# Reading an Interface, Swap by Swap: A Minibinder on a Helical Target

Our target goes by the name Large protein, and the sequence shown may be one domain of it.

Target sequence: MQADVVANGDHSMALSGNIQLARGEIVPGTDAHHIVSRTHRLAKFSRKYLFDWRIGIDDADNGVFLPRAPGANIAGLEKANAHDPIHSKLYHATVAARLLGRRTDGAAAGRAELQSMRADMIAGVFPYRRA

Starting binder sequence: NKFKEKLKRKLQQLVKKMKKKGFSKKDIEDNLVKYIISLIKRALEDNDDDDDDDDDDDDDDDEEEKIVEMMLEALMEILEEIEEDEDEEEAENQ

Predicted complex (target, then binder):
């Protein structure tokens, strides 16, 4: 639950471990991606709602394994958004706006919205590119 | 500031239109979220289809982030008003 003051690499390892416990082992060529960023300025509203819902930043629900680069041939992730290019202002704002839409609906709704965003990223349709 | 207040008035007009059409609270909120995301996308597109962010590390990125923050704040405030309006409607129907 608690957001820790942890070295950058330790958060990535904690998230990866939590995802693996919840949803299965990491596949080579993927990175653990925080849906709500630990540090980005545009994720500050998102972090507030995770805190209010008592969802830790390294909680498996705030994570997803994504291919490191576009075009990876990884089973089940063939269409997924790639991790390296996903970190845009549009990405963070989209996460924030969707969580804002759930802000009064309780923690279960917050987790469901995280799951919905995760599914969109796996399907490759989460918005992140400037046009 | 004037930009944020103008945006809030536009969102309020959209809320009124959707209420007249019989949209549920959740549908209204979902539509506002989609609308704000589309506006943010347009605001960020002024730099033309190019991902060459060399990180000039100056205030240019801060300016865009400030605009995006204001747009998210406007959304948050309108969502709060929708909650307050629902509470008042419930009390009047008692």
């Amino acid at each position: 639950m608690q957001a820790d003051v942890v070295a950058n690499g330790d958060h990535s390892m904690a998230l990866s471990g939590n995802i693996q416990l919840a949803r299965g082992e990491i596949v080579p060529g993927t990175d653990a991606h925080h849906i709500v960023s630990r540090t980005h300025r545009l994720a500050k509203f998102s972090r507030k709602y995770l805190f209010d819902w008592r969802i830790g930043i390294d909680d498996a629900d705030n994570g997803v394994f994504l291919p490191r680069a576009p075009g990876a041939n990884i089973a089940g992730l063939e269409k997924a958004n790639a991790h390296d290019p996903i970190h845009s202002k549009l990405y963070h704002a989209t996460v924030a706006a969707r969580l804002l839409g759930r802000r009064t609906d309780g923690a279960a709704a917050g987790r469901a919205e995280l799951q919905s965003m995760r599914a969109d990223m796996i399907a490759g349709v989460f918005p992140y590119r400037r046009a | 500031n004037k930009f944020k207040e103008k945006l809030k008035r536009k969102l309020q007009q959209l809320v009124k239109k959707m209420k007249k059409k019989g949209f549920s609270k959740k549908d209204i909120e979902d539509n506002l979220v989609k609308y704000i995301i589309s506006l943010i996308k347009r605001a960020l597109e002024d730099n033309d289809d190019d991902d060459d962010d060399d990180d000039d590390d100056d205030d240019d990125d801060d300016e865009e982030e400030k605009i995006v923050e204001m747009m998210l704040e406007a959304l948050m405030e309108i969502l709060e008003e929708i909650e307050e309006d629902e509470d008042e409607e419930e009390a009047e129907n008692q």

Everything here, the structures as well as the changes in binding, is computed; none of it is measured.

## Trial 1: I37F + D62K + E69L

Seemingly, the I37F + D62K + E69L variant's affinity for the target is far lower than that of the starting design, our first lead. Ile37 sits on the binder's helix 2, against target Thr94 and Ala97; as Phe it also reaches target Leu90. On helix 3, Asp62 pairs with target Arg41, and Glu69 with target Arg41 and Lys44. Lys62 loses its contact, and Leu69 rests on target Leu42 and Phe45 instead. The whole pose shifts. A likely reason is that two acids leave a basic patch. The starting design stays the lead.

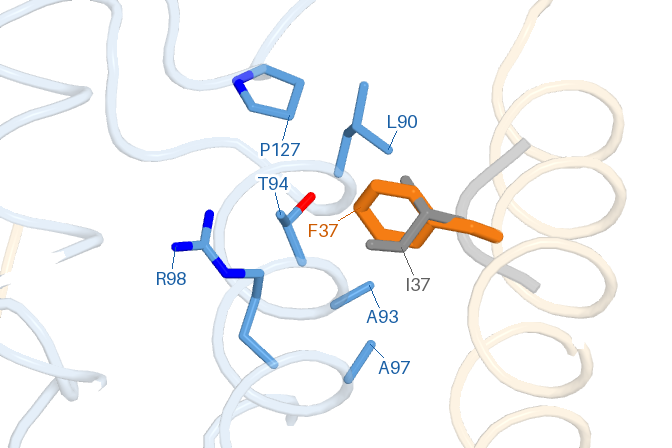
The I37F swap, old side chain in gray and new one in orange, with target residues including Leu90, Thr94 and Ala97 in blue. Only one of the repeated predictions is pictured each time, with dashes for its possible hydrogen bonds; some don't hold up in repeat predictions, and the text doesn't count them.

## Trial 2: L44E + D49W + L72F

Against the target, the L44E + D49W + L72F variant is predicted to perform worse than the current lead, which we keep. Leu44, on helix 2, lies against target Lys89 and Leu90. Glu44 still touches Leu90, and its side chain hydrogen-bonds to the backbone of both residues. Position 49 has no steady contact before or after. On helix 3, Phe72 keeps Leu72's target neighbors, Phe45, Ala96 and Ala97, and adds Ala93. Perhaps the acid at 44 suits the greasy side of Leu90 poorly, but the three swaps can't be separated.

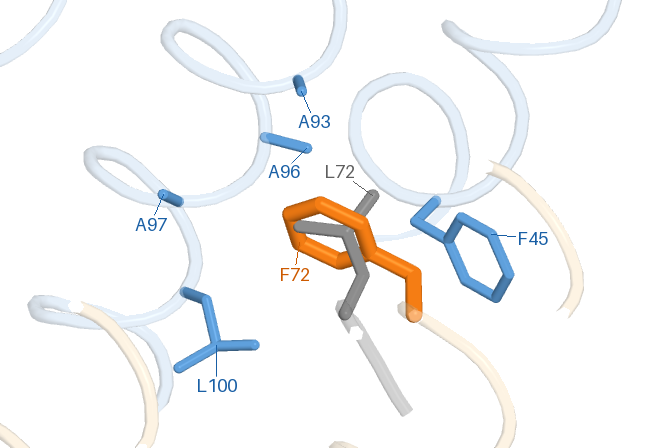
The L72F swap beside target Phe45, Ala93, Ala96 and Ala97.

## Trial 3: D30W + K41V + E69K + L79Q

If D30W + K41V + E69K + L79Q is tested, it should come out behind the current lead. Asp30, on helix 2, pairs with target Arg102; Trp30 lies against target Arg98, Arg102 and Glu113 instead. Val41 keeps Lys41's contact with target Leu90. On helix 3, Lys69 gives up the salt bridges to target Arg41 and Lys44 and touches Leu42. Gln79 trades Leu79's contact with target Leu100 for a hydrogen bond to that residue's backbone. Putting a positive charge at 69, near two positive target residues, is a plausible cost. The lead doesn't change.

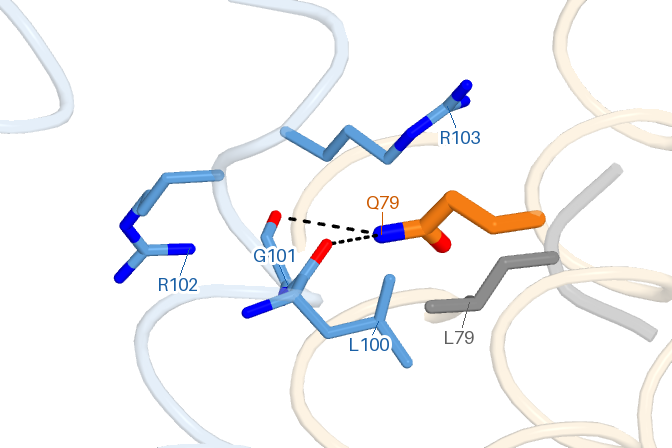
The L79Q swap near target Leu100, with Gly101, Arg102 and Arg103 also drawn.

## Trial 4: D48E + D62Q + K66T + L72F

The D48E + D62Q + K66T + L72F variant's affinity for the target is estimated to be far lower than that of the current lead. And yet it gains contacts. Glu48, on helix 2, now rests on target Arg129 and hydrogen-bonds to the backbone of Arg130. On helix 3, Thr66 hydrogen-bonds to target Arg41. Gln62 loses Asp62's salt bridge to Arg41, though its backbone still hydrogen-bonds there. Phe72 again adds target Ala93. Elsewhere, binder Asp30 lets go of target Arg102, and Val33 leaves Ala97 and Arg98. Those losses may contribute, but the contacts don't fully explain so large a drop. We go on from the same lead.

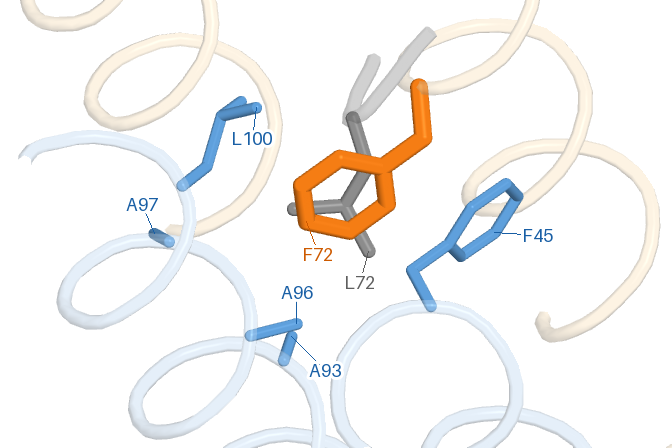
The L72F swap, this time from trial 4, beside target Phe45, Ala93, Ala96 and Ala97.

## Trial 5: D30L + E64M + K66E

The D30L + E64M + K66E change seems to do next to nothing to predicted binding. That's worth a pause, because two salt bridges go. Leu30, on helix 2, no longer has steady contact with the target, where Asp30 paired with Arg102. On helix 3, Met64 still lies against target Lys89 but can't pair with its charge as Glu64 does. Position 66 merely grazes target Arg41 either way. Perhaps those two charge pairs add little here, or one swap offsets another; the contacts don't decide it. The lead is unchanged.

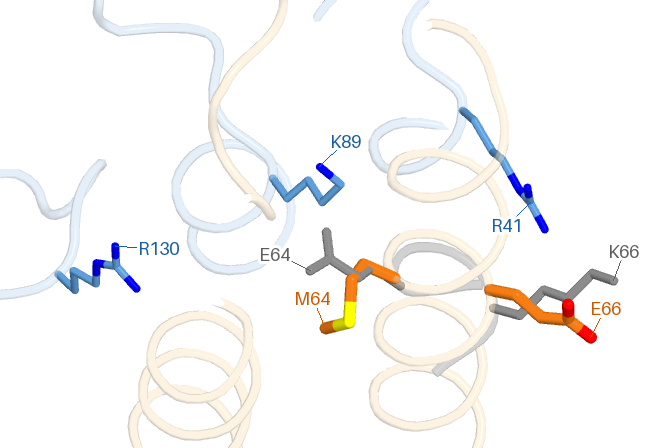
The E64M and K66E swaps, with target Arg41, Lys89 and Arg130.

## Trial 6: E29K + D61S + D62E + M76E

Seemingly, the E29K + D61S + D62E + M76E variant's affinity for the target is higher than that of the current lead. On helix 2, Glu29 only brushes target Gly101; Lys29 forms a salt bridge with target Asp105, taking over from binder Lys26, which lets go. On helix 3, Met76 sits against target Leu100. Glu76 keeps that contact and adds a salt bridge to target Lys48. Glu62 loses Asp62's pairing with target Arg41, while Ser61 grazes Lys89 just as Asp61 did. The new charge pairs at 29 and 76 may help, though no trial isolates them. All four swaps carry forward in a new lead.

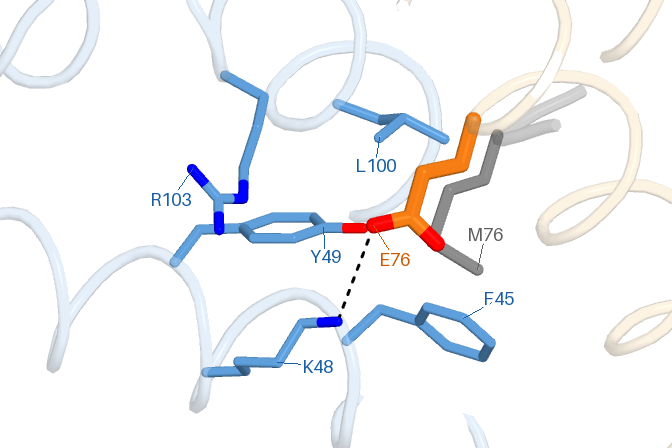
The M76E swap near target Lys48 and Leu100, with Phe45, Tyr49 and Arg103 also drawn.

## Trial 7: K26E + E76F + E83N

Against the target, the K26E + E76F + E83N variant is predicted to perform worse than the current lead. Lys26, on helix 2, sits close to target Arg102, like charge near like. Glu26 only moves the problem, since it now sits close to target Asp105. On helix 3, Phe76 gives up the salt bridge to target Lys48 and rests on Leu100 and Arg103. Asn83 keeps Glu83's hydrogen bond to target Thr104 but not its packing. A lost charge pair plus a new repulsion is a reasonable guess at the cause. The trial 6 design remains the lead.

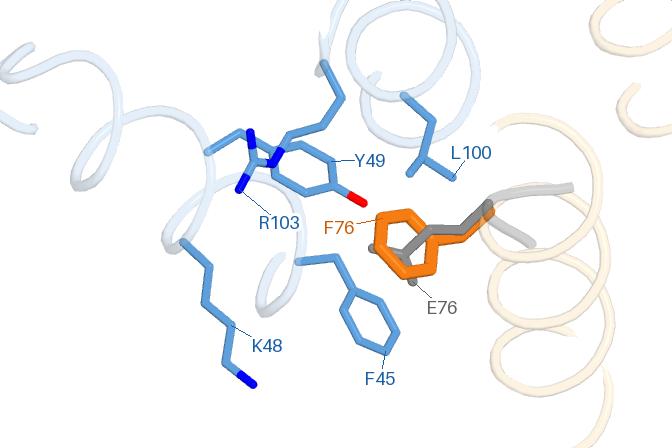
The E76F swap, with target Lys48, Leu100 and Arg103 among the residues drawn.

## Trial 8: K41L + L44I + E65N + E69L

If K41L + L44I + E65N + E69L is tested, it should come out behind the current lead. On helix 2, Leu41 stays on target Leu90 but leaves Arg130, and Ile44 keeps Leu44's contacts with Lys89 and Leu90. On helix 3, Asn65 still touches target Arg41 and Leu42, but loses Glu65's salt bridge to Arg41 and its contact with Lys89. Leu69 swaps salt bridges to target Arg41 and Lys44 for contact with Leu42, Lys44 and Phe45. Removing two acids from beside basic residues is the likeliest cost. Nothing carries forward.

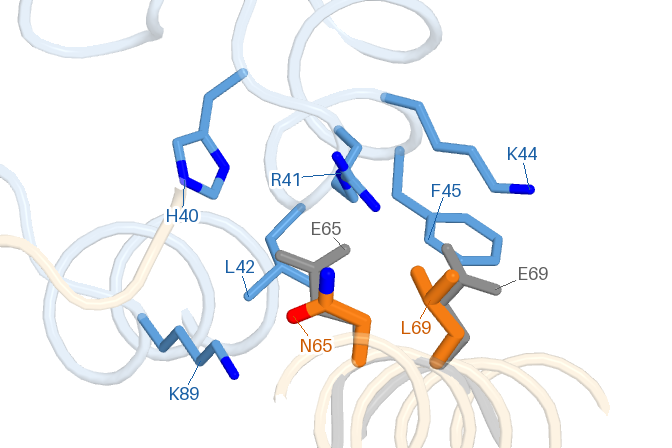
The E65N and E69L swaps, with target Arg41, Leu42, Lys44, Phe45 and Lys89 among the residues drawn.

## Trial 9: V33M + E65Q + K66D + E76Y

The V33M + E65Q + K66D + E76Y variant's affinity for the target is estimated to be far lower than that of the current lead. Met33, on helix 2, touches the same target residues as Val33, Ala97 and Arg98. On helix 3, Gln65 loses Glu65's salt bridge to target Arg41, while Asp66 picks one up with that same arginine. Tyr76 drops Glu76's salt bridge to target Lys48 and lies on Leu100 and Arg103. The lost Lys48 pair may matter, but the contacts alone don't account for so steep a fall. The lead holds.

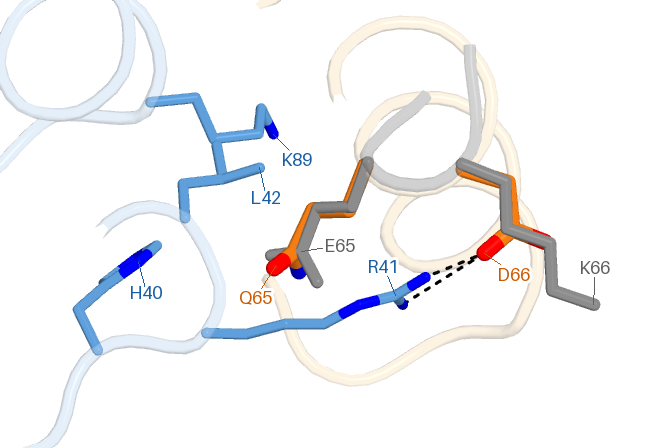
The E65Q and K66D swaps around target Arg41, with His40, Leu42 and Lys89 also drawn.

## Trial 10: I37S + E64A + L79K

The I37S + E64A + L79K change seems to hurt badly, and the model can't settle on how the two proteins dock. So we can only describe what the current lead has. Ile37, on helix 2, lies against target Thr94 and Ala97. On helix 3, Glu64 pairs with target Lys89, and Leu79 sits on Leu100. Ser37 is small and polar, Ala64 has no charge, and Lys79 brings a charge to a greasy contact. Losing nonpolar surface at two positions is a fair suspicion. We return to the lead.

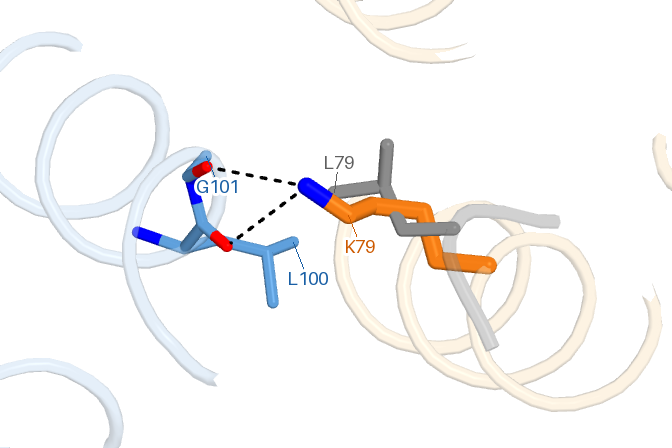
The L79K swap, with target Leu100 and Gly101.

## Trial 11: V33F + L44I + D48E

Seemingly, the V33F + L44I + D48E variant's affinity for the target is far lower than that of the current lead. All three swaps sit on helix 2, and the direct contacts hardly move. Phe33 still touches target Ala97 and Arg98, Ile44 still touches Lys89 and Leu90, and Glu48 just grazes Lys89 and Arg129. The losses are nearby: binder Asp30 gives up its salt bridge to target Arg102, and Leu75 leaves Ala97. Phe33's bulk may disturb its surroundings, but that's an inference. The lead stands.

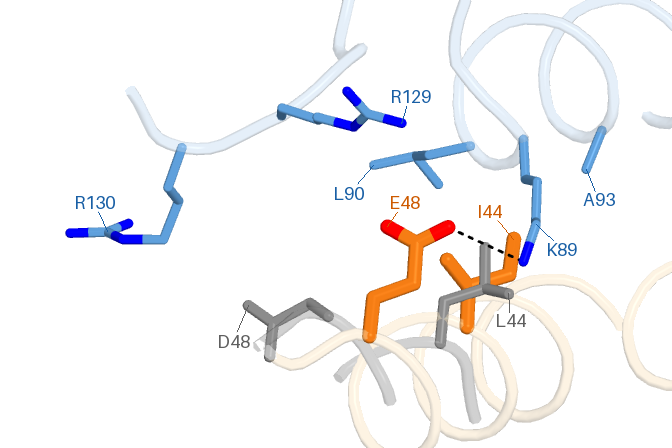
The L44I and D48E swaps, with target Lys89, Leu90 and Arg129 among the residues drawn.

## Trial 12: E62Q + E64D + L72A

Against the target, the E62Q + E64D + L72A variant is predicted to perform far worse than the current lead. All three are on helix 3. Gln62 grazes target Arg41 much as Glu62 does, and Asp64 keeps the salt bridge to Lys89. Position 72 changes most: Leu72 lies against target Phe45, Ala96 and Ala97, and Ala72 reaches only Phe45. The smaller side chain probably leaves a gap, though the other two swaps could share the blame. We keep the trial 6 design.

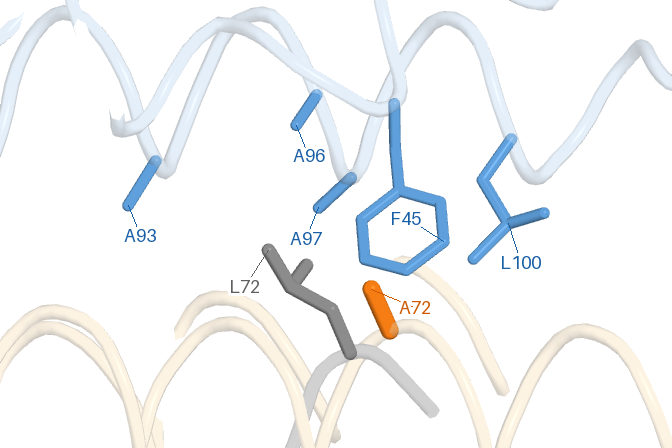
The L72A swap beside target Phe45, Ala96 and Ala97, with Ala93 and Leu100 also drawn.

## Trial 13: D27Q + E65Y + E80D

If D27Q + E65Y + E80D is tested, it should come out ahead of the current lead. Position 27, on helix 2, has no steady contact before or after. On helix 3, Tyr65 gives up Glu65's salt bridge to target Arg41, but still lies on Arg41, Leu42 and Lys89 and adds His40. Asp80 pairs with target Arg103, which Glu80 doesn't do in the lead, and binder Glu76 now pairs with Arg103 too. Tyr65's broad aromatic surface may repay the lost charge pair, but the swaps arrive together. All three join the new lead.

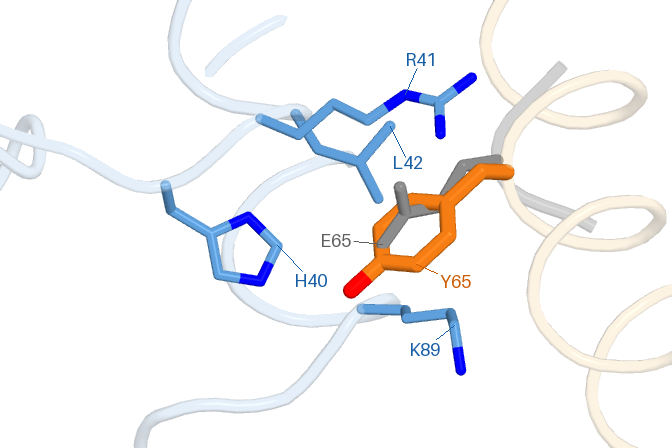
The E65Y swap, with target His40, Arg41, Leu42 and Lys89.

## Trial 14: E69W + L75I + E83V

The E69W + L75I + E83V variant's affinity for the target is estimated to be far lower than that of the current lead. Everything here is on helix 3. Trp69 rests on target Lys44 and Phe45 but loses Glu69's salt bridges to Arg41 and Lys44. Ile75 stays on target Leu100 and leaves Ala97. Val83 only skims Thr104, where Glu83 forms a hydrogen bond. Trp can't replace the acid's charge, which may be much of the cost. The trial 13 design stays in front.

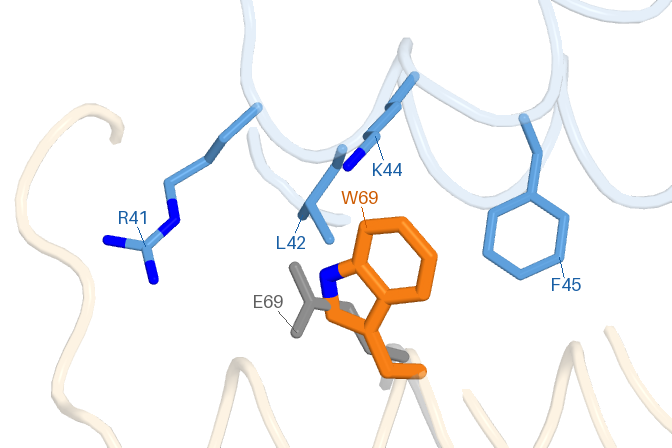
The E69W swap, with target Arg41, Leu42, Lys44 and Phe45.

## Trial 15: K21G + K26R + D58E

The K21G + K26R + D58E change seems to do almost nothing. Position 21, on helix 1, and position 58, in a loop, lack steady contact throughout. On helix 2, though, Arg26 looks busy: its side chain hydrogen-bonds to the backbone of target Gly101, it pairs with Asp105, and it lies against Arg102. Lys26 has only the awkward closeness to Arg102. Arg26 keeps that like-charge clash, which may cancel its gains. The lead is unchanged.

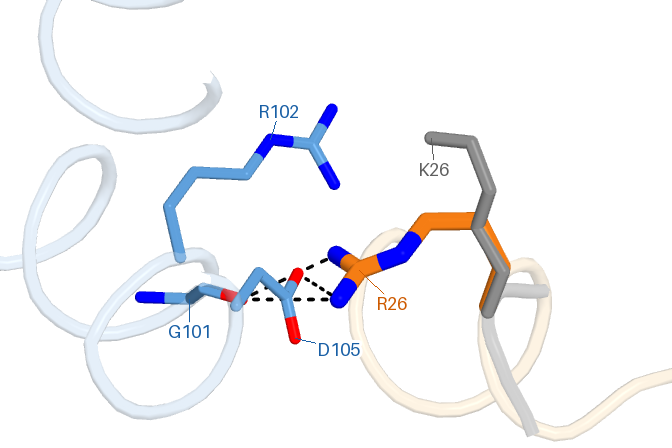
The K26R swap, with target Gly101, Arg102 and Asp105.

## Trial 16: D30Q + Y65S + L75Y + E83L

Seemingly, the D30Q + Y65S + L75Y + E83L variant's affinity for the target is lower than that of the current lead. On helix 2, Gln30 loses Asp30's salt bridge to target Arg102. On helix 3, Ser65 touches only Arg41, where Tyr65 covers His40, Arg41, Leu42 and Lys89. Tyr75 keeps Leu75's contacts with target Ala97 and Leu100, and Leu83 touches Thr104 without the hydrogen bond. The surface lost at 65 is a likely contributor. We stay with the lead.

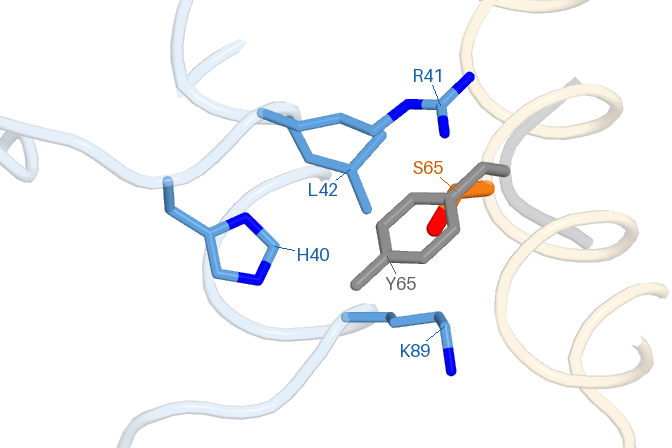
The Y65S swap, with target His40, Arg41, Leu42 and Lys89.

## Trial 17: V33G + I37V + L44Y + E73V

Against the target, the V33G + I37V + L44Y + E73V variant is predicted to perform far worse than the current lead. Three swaps thin out helix 2's contacts. Gly33 scarcely meets target Ala97 and misses Arg98, Val37 keeps Thr94 but not Ala97, and Tyr44 keeps Lys89 but not Leu90. On helix 3, Val73 stays on target Phe45, as Glu73 does. Less nonpolar contact along helix 2 is the plain suspect. None of this carries forward.

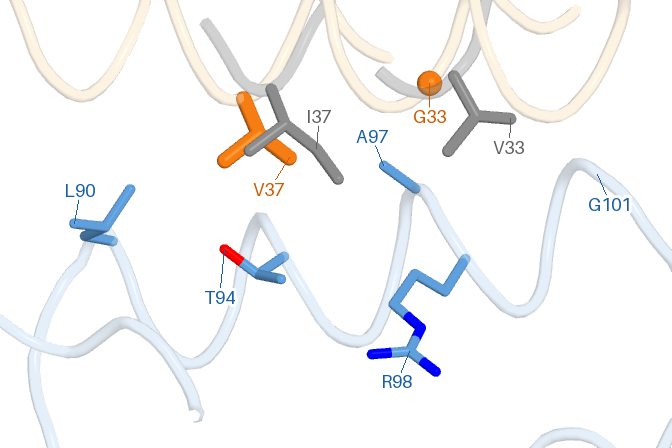
The V33G and I37V swaps, with target Thr94, Ala97 and Arg98 among the residues drawn.

## Trial 18: E62K + K66P + L75A + E76V

If E62K + K66P + L75A + E76V is tested, it should come out behind the current lead. All four are on helix 3. Lys62 loses Glu62's salt bridge to target Arg41, and Val76 loses Glu76's pairing with Arg103, though it still touches Arg103 and Leu100. Ala75 keeps Leu100 but not Ala97. Pro66 has no steady contact. Proline generally disrupts helices, so it may add to the cost of the lost charge pairs. The lead remains.

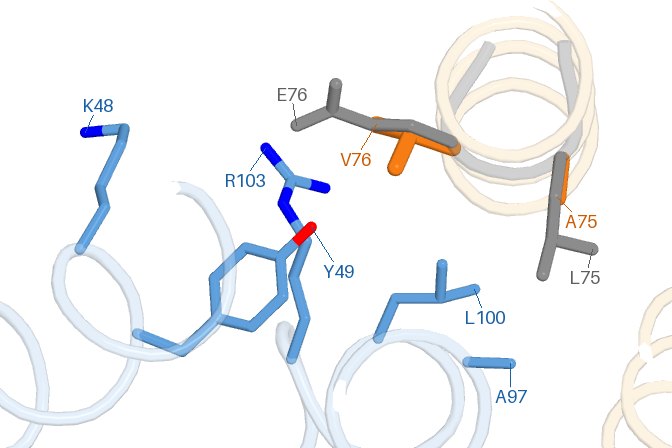
The L75A and E76V swaps, with target Ala97, Leu100 and Arg103 among the residues drawn.

## Trial 19: K41F + S61Y + L72M + D80S

The K41F + S61Y + L72M + D80S variant's affinity for the target is estimated to be far lower than that of the current lead. On helix 2, Phe41 keeps target Leu90 and adds Arg130. On helix 3, Tyr61 still just brushes Lys89, and Met72 keeps Leu72's neighbors, Phe45, Ala96 and Ala97, and adds Leu100. Ser80 drops Asp80's salt bridge to target Arg103. That lost pair may hurt, but it hardly explains the size of the fall. The lead doesn't move.

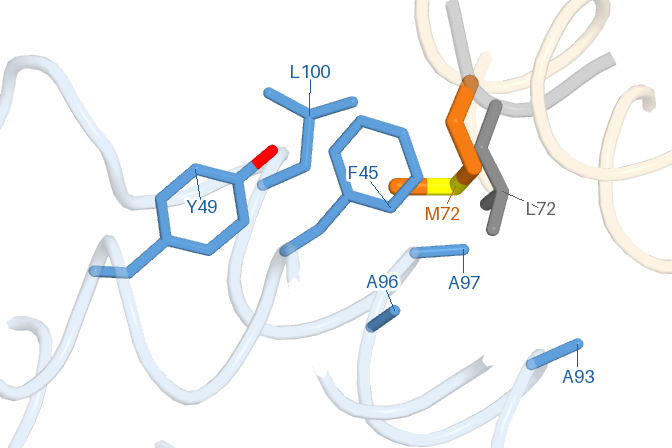
The L72M swap, with target Phe45, Ala96, Ala97 and Leu100 among the residues drawn.

## The Final Design

The trial 13 design finishes as the overall best, with predicted binding far better than the starting design's.

Final binder sequence: NKFKEKLKRKLQQLVKKMKKKGFSKKQIKDNLVKYIISLIKRALEDNDDDDDDDDDDDDDSEEEYKIVEMMLEALEEILDEIEEDEDEEEAENQ

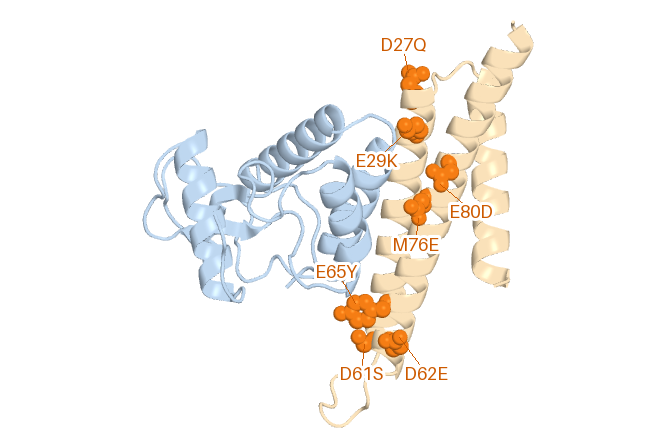
The whole final complex, target in pale blue and binder in pale orange, with side chains that differ from the start as orange spheres.

## What This Target Wants from a Binder

The predictions favor two binder helices with a nonpolar core and charges matched around it. On helix 2, Val33, Ile37 and Leu44 meet target Ala97, Thr94 and Leu90. On helix 3, Leu72, Leu75 and Leu79 meet Phe45, Ala97 and Leu100. Every replacement tried at these six positions sits in a losing variant, whether larger, smaller or polar. They always come with other swaps, so the safest reading is to leave them alone.

Around that core, the target is rich in Arg and Lys, and the predictions favor acids facing them. Glu69 is the clearest case: Leu, Lys and Trp there all appear in losing variants. Glu76 arrives with one improvement, and Phe, Tyr and Val at that position all lose in company. Asp80 pairs with Arg103. Near target Asp105 the preference flips to a positive residue, such as Lys29.

Not every charge pair seems essential. The variant with Leu30 and Met64 holds level without two of them, and at position 65 Tyr replaces an acid within an improvement, while Asn, Gln and Ser there fall in losing variants.

What to avoid, then, is a positive side chain facing Arg41 and Lys44, an acid beside Asp105, and trimming or polarizing the nonpolar core. And don't simply tally contacts: several variants here keep or gain them and are still predicted to bind worse.